Q: The target is a bacterial rubredoxin, with this sequence: MDRYQCRCQYVYDPVKGDATQGIAPMTPFADLPDSWVCPLCGLSKNFFVKEVGKPTSEQGHPTIKVTVKCFTTLRKAETCDMGEGTEHQLFEGATIHDLVEKLDIPMEAVMIVFVNNTEVDFQTVLKNGDRVALSPKTGGM

The starting minibinder is: NNLRRRKRRKYKKEMKKMLKKIAKEKPKFLPSMKRMFDYFMKNPKEDPDLQMQTMKEMYDFIMNQ

Here is the predicted structure of the unmutated complex.
Amino acid sequence: MDRYQCRCQYVYDPVKGDATQGIAPMTPFADLPDSWVCPLCGLSKNFFVKEVGKPTSEQGHPTIKVTVKCFTTLRKAETCDMGEGTEHQLFEGATIHDLVEKLDIPMEAVMIVFVNNTEVDFQTVLKNGDRVALSPKTGGM
Amino acid sequence: NNLRRRKRRKYKKEMKKMLKKIAKEKPKFLPSMKRMFDYFMKNPKEDPDLQMQTMKEMYDFIMNQ
Repeated sequence: MDRYQCRCQYVYDPVKGDATQGIAPMTPFADLPDSWVCPLCGLSKNFFVKEVGKPTSEQGHPTIKVTVKCFTTLRKAETCDMGEGTEHQLFEGATIHDLVEKLDIPMEAVMIVFVNNTEVDFQTVLKNGDRVALSPKTGGM
Repeated sequence: NNLRRRKRRKYKKEMKKMLKKIAKEKPKFLPSMKRMFDYFMKNPKEDPDLQMQTMKEMYDFIMNQ
């Protein structure tokens, strides 16, 4: 079964399906209903292109690397420190929200987010090489 | 207790010094730092040592940008 890539670079993997739209694992792209849309950007199947030469689930999806620093109560050994920062790999199109979930940090525990030199919100899309700093609400745990 | 109140007053003074220096040297970060300061002042039940440590870490981060 072939993988198909959206213009936004989301990849439909038939091995995984798409649980957000009720598509079971092991569903070929051709079998997706015409009403199915990219779960990341909402484009229809017409904007998907077959990925040539890539096996399902085992080859690299387009990914980015970001460096994350966490202040005080958000610090976790080996995953989010304050020193040089910790590298994390995310799929292209990942947001701050996706990063914070990956770090196993509750959204309500984060007060301020910086990307590079700019304060941003949780919906901000990350780019390769971004530097992220997370500041807590200290009394909230 | 009196120790916690005295510590909070001392830290408030130090935090205001940080805000003044950021306003002068890194003004684009002032709104963010001031929002954190204002949040900490509205939440006096929180541990003042943690509030101060968070302010120091953000200050050090900002001043190295």

Where do they meet?

A: Binder helices 2 and 3 cover a hydrophobic patch on the target's strands, including F71, M111, I112 and F114. Target loops add polar partners such as T72, R75, E119 and T138. All structures and binding effects here are model predictions, untested by any assay.

Q: What does K28Y/T54D/E57Y do to the binder?

A: Originally, K28 hydrogen-bonds to target N117, T54 and E57 to target T72, and E57 also pairs with target R75. Predicted binding is far weaker, with no reliable pose. Losing the salt bridge and burying a charge at 54 are plausible causes.

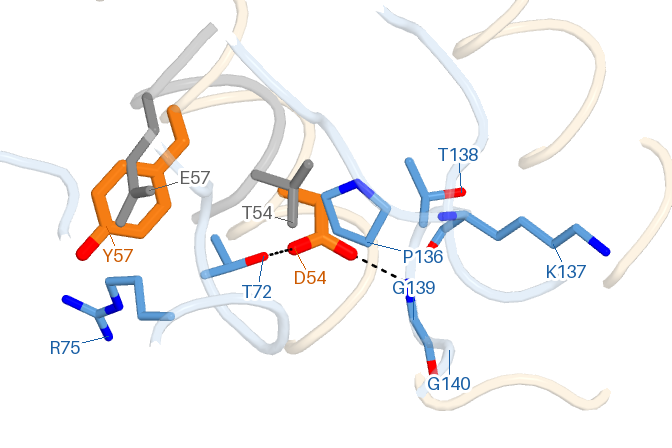
T54D/E57Y near target T72, R75 and T138, with old side chains gray, new ones orange and target residues blue. Here and below, any dashes link polar atoms that lie close in one sampled model; some don't hold up in repeat predictions, and the text doesn't count them.

Q: And M36F/Q53L/T54D?

A: M36 rests against target M111, while Q53 and T54 meet target T72. Computed binding drops sharply, again without a dependable pose. The recurring T54D is suspect, though never tested alone.

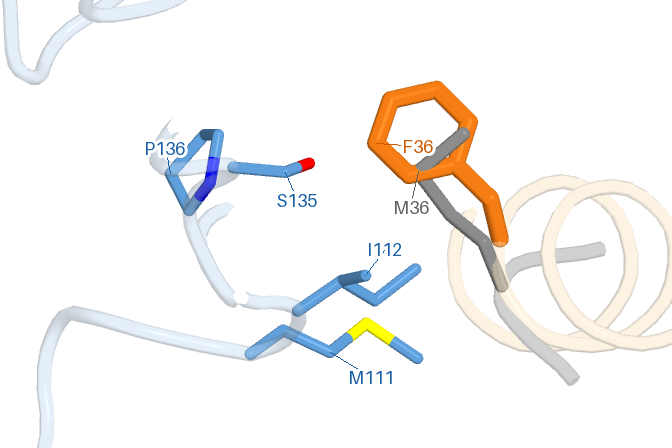
M36F beside target M111 and I112.

Q: What about F29Y/R35E/Y39E?

A: Along helix 2, F29 touches target F114 and N117, R35 pairs with target E119, and Y39 meets target M111 and K137. Predicted binding is greatly reduced. Y29 adds a hydrogen bond, but E35 now faces target E119, probably turning attraction into repulsion.

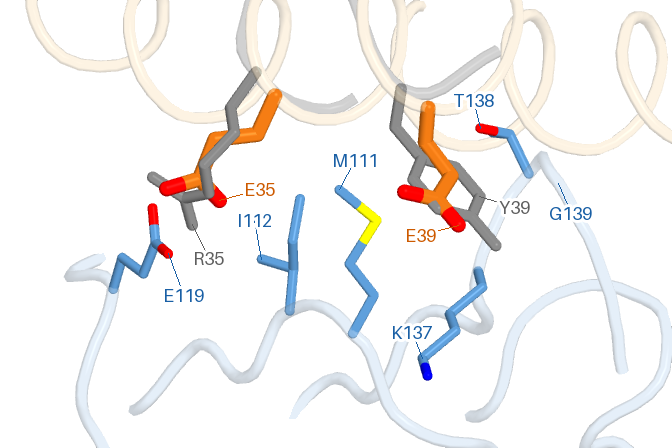
R35E/Y39E near target M111, E119 and T138.

Q: How does M36S/E46Q/L50Y fare?

A: M36 contacts target M111, loop residue E46 hydrogen-bonds to target T138 and G139, and L50 touches target T73 and T138. The mutant is expected to hurt binding. Y50 gains hydrogen bonds to target T73, perhaps outweighed by S36 hardly reaching the surface and Q46 losing target T138.

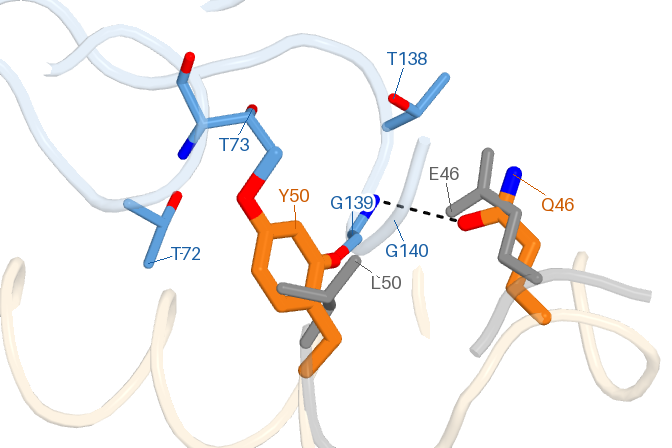
E46Q/L50Y beside target T73, T138 and G139.

Q: And M36K/L50I/Q53K?

A: The original residues touch target M111, T73 and T138, and T72, respectively. Predicted binding is essentially unchanged. K36 lies along target M111 and I112 and hydrogen-bonds to target P136's backbone, so its long chain may substitute for methionine. K53 sits near the like-charged target R75.

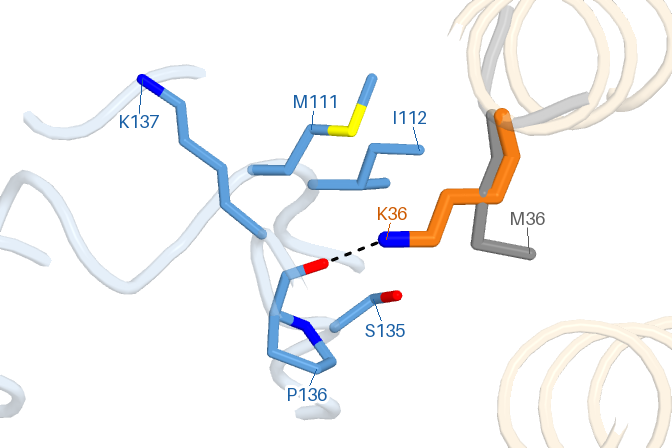
M36K with target M111, I112 and P136.

Q: What happens with L50H/E57Q/F61Y?

A: On helix 3, L50 meets target T73 and T138, E57 pairs with target R75, and F61 covers target F71, F114 and A133. Computed binding falls steeply. H50 hydrogen-bonds to target T72 and Y61 keeps its partners, but neutral Q57 loses the salt bridge, a likely cost.

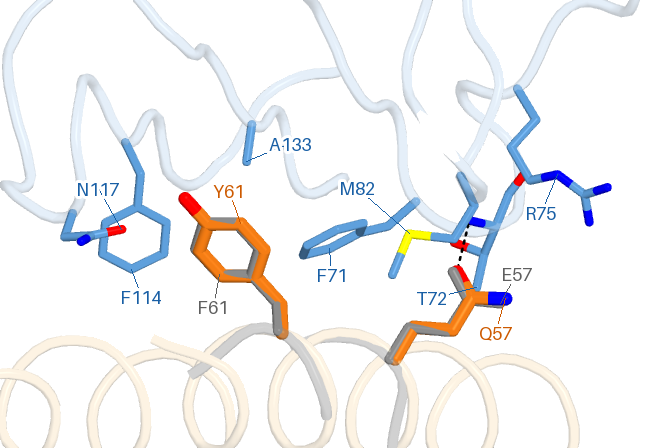
E57Q/F61Y near target F71, R75 and F114.

Q: What of F29W/Y39H/M58K?

A: F29 contacts target F114, Y39 target M111, and M58 nestles among target F71, I112 and F114. Predicted binding is much weaker, and no trustworthy pose emerges. Placing lysine's charge in that hydrophobic center could explain it.

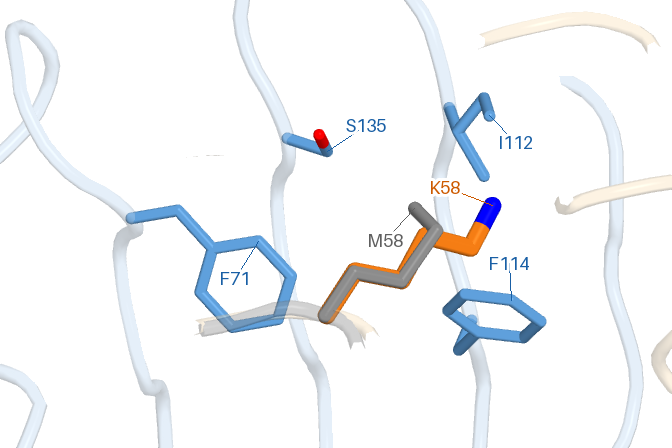
M58K, overlaid on the earlier design's pose, with target F71, I112 and F114.

Q: And M36F/Q53K/F61Y?

A: M36 touches target M111, Q53 target T72, and F61 the patch around target F71. Computed binding stays about level. F36 retains target M111, K53 retains target T72, and Y61 adds target K69. That M36F is tolerated here strengthens the suspicion against T54D.

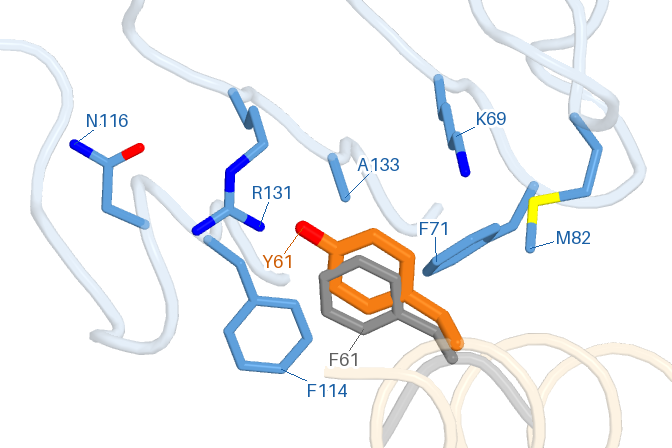
F61Y among target K69, F71, F114 and A133.

Q: How about F29M/M36T/Y39F?

A: F29 lies against target F114 and N117, while M36 and Y39 share target M111. These mutations are predicted to diminish binding. M29 and F39 keep their partners, but T36 only grazes the target. As with serine, it may be too short.

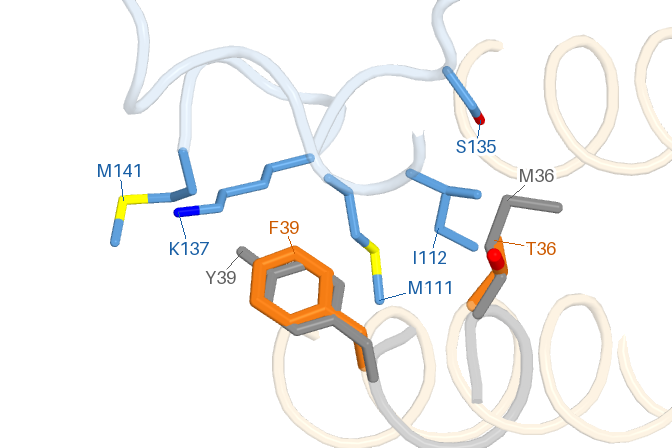
M36T/Y39F near target M111, I112 and K137.

Q: What does K28S/S32Y/Q51T do?

A: K28 hydrogen-bonds to target N117 and S32 to target E119, while Q51 just brushes target T138. Predicted binding is greatly reduced. Both bonds disappear, and binder F40 and E46 lose interactions with target T138, suggesting that bulky Y32 shifts the helix.

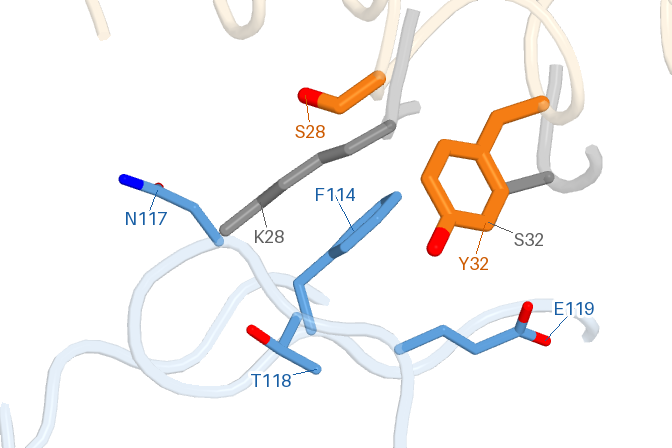
K28S/S32Y beside target F114, N117 and E119.

Q: And F61Y alone?

A: F61 sits on target F71, F114 and A133. Predicted binding is about the same, so the starting design remains the current lead. Tyrosine keeps those contacts and hydrogen-bonds to target N116's backbone, without evident benefit. The shared ring probably matters most.

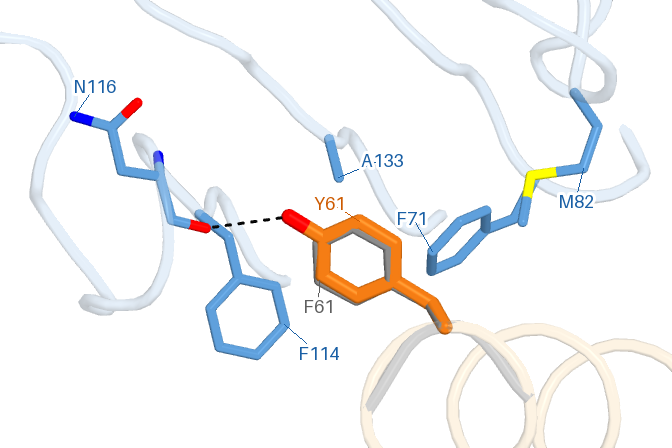
F61Y with target F71, F114, N116 and A133.

Q: What about K12M/K20D/M55F?

A: Neither the helix 1 lysines nor M55 on helix 3 steadily contacts the target. Computed binding goes up, making this mutant the current lead. The replacements also lack steady contacts. Elsewhere, M58 gains target S135, Q65 hydrogen-bonds to target N117, and F61 loses target F114. The helices may settle differently, but no single mutation can be credited.

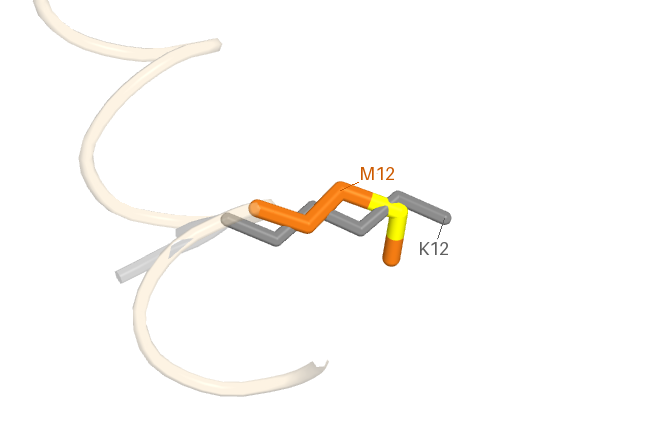
K12M, with no target residue close enough to draw.

Q: What does adding R4K/K45D/F61Y do?

A: R4 in helix 1 and K45 in a loop have no steady target partners, while F61 now touches target F71 and A133. Predicted binding is effectively unchanged, and the mutations are not kept. Y61 adds target K69, apparently to little effect.

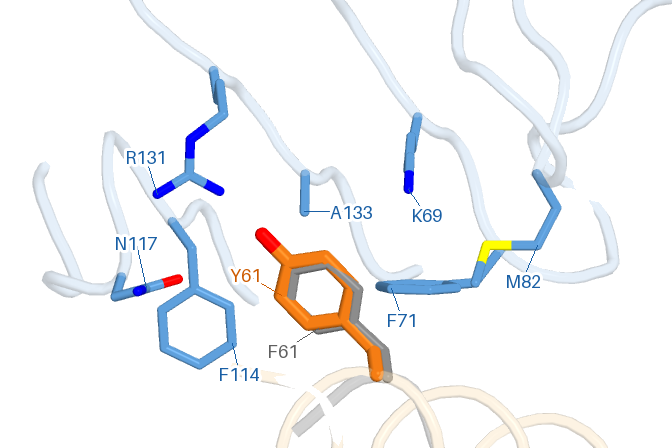
F61Y near target K69, F71 and A133.

Q: And M41E/M52Y/F61Y?

A: M41 on helix 2 and M52 on helix 3 make no lasting target contact, and F61 meets target F71 and A133. Predicted binding is improved, and this becomes the current lead. Y61 again reaches target K69, while E41 and Y52 stay off the interface. Since F61Y alone makes little difference, those two may contribute indirectly.

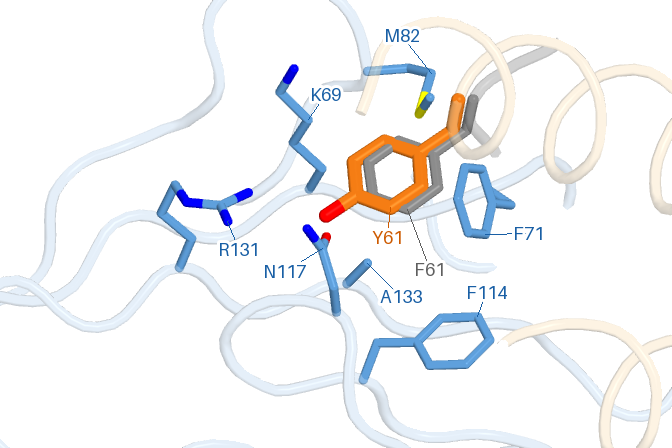
F61Y beside target K69, F71 and A133.

Q: How does L30A fare?

A: L30, on helix 2, has no steady target contact. The mutation is predicted to boost binding and joins the current lead. Alanine has no target partner either, so contacts do not explain the gain.

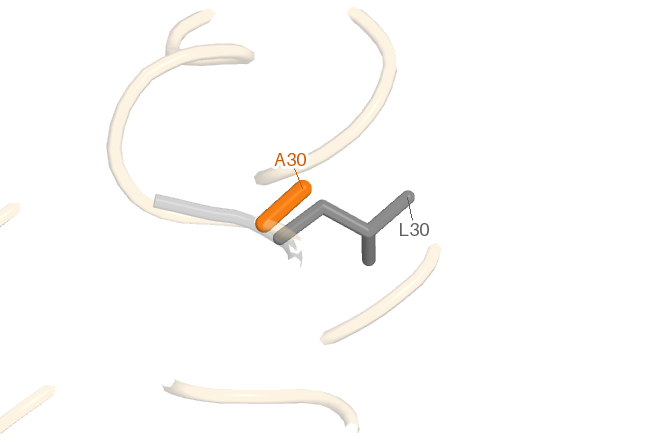
L30A, with no target residue near enough to show.

Q: What about E46K/L50F/E57D?

A: E46 hydrogen-bonds to target T138 and G139, L50 touches target T73 and T138, and E57 engages target T72 and R75. Computed binding goes down sharply. F50 adds target T72, but K46 loses its hydrogen bonds. D57 keeps the charge yet loses both polar partners, probably because it is one carbon shorter.

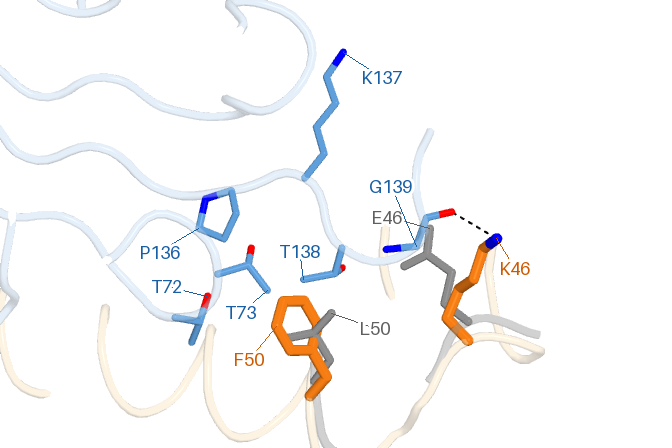
E46K/L50F near target T72, T73, T138 and G139.

Q: And F29S/Q53F/E57W?

A: F29 covers target F114 and N117, Q53 touches target T72, and E57 pairs with target R75. This mutant is expected to hurt binding badly, and its placement is uncertain. Removing both an aromatic contact and the salt bridge is a plausible reason.

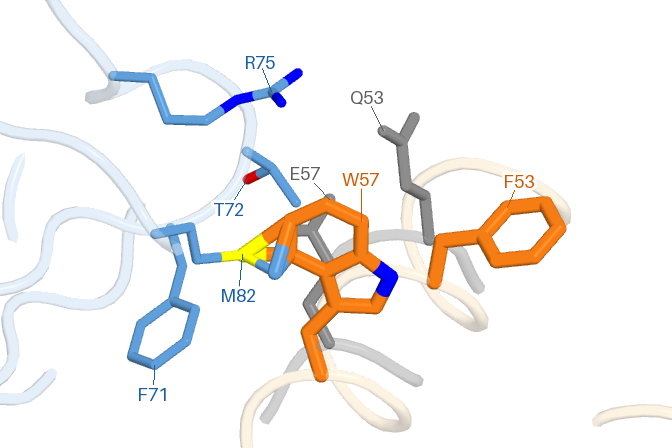
Q53F/E57W with target F71, T72 and R75.

Q: Which design comes out best overall?

A: The one carrying K12M/K20D/L30A/M41E/M52Y/M55F/F61Y, whose predicted binding is far stronger than the starting design's: NNLRRRKRRKYMKEMKKMLDKIAKEKPKFAPSMKRMFDYFEKNPKEDPDLQYQTFKEMYDYIMNQ

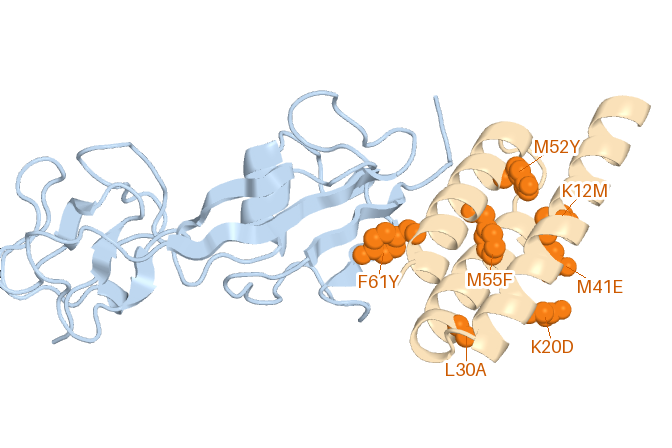
The final complex, with the target pale blue, the binder pale orange and the mutated side chains as orange spheres.

Q: What does this target want from a binder?

A: The predictions favor a hydrophobic center, with binder F29 on target F114, M58 among target F71, I112 and F114, and phenylalanine or tyrosine at 61. Binder position 36 seems to need enough length to reach target M111, which Y39 also covers.

Around that center, they favor well-matched polar groups: glutamate at 57 for target R75, arginine at 35 and a small serine at 32 for target E119, threonine at 54 for target T72, and glutamate at 46 for target T138 and G139. They disfavor aspartate at 54, lysine at 58, acids at 35 and 39, short side chains at 36 and replacing E57, though these lessons are inferred from combined mutations. Every predicted gain preserves this framework and includes changes outside the interface, so those positions are worth exploring too.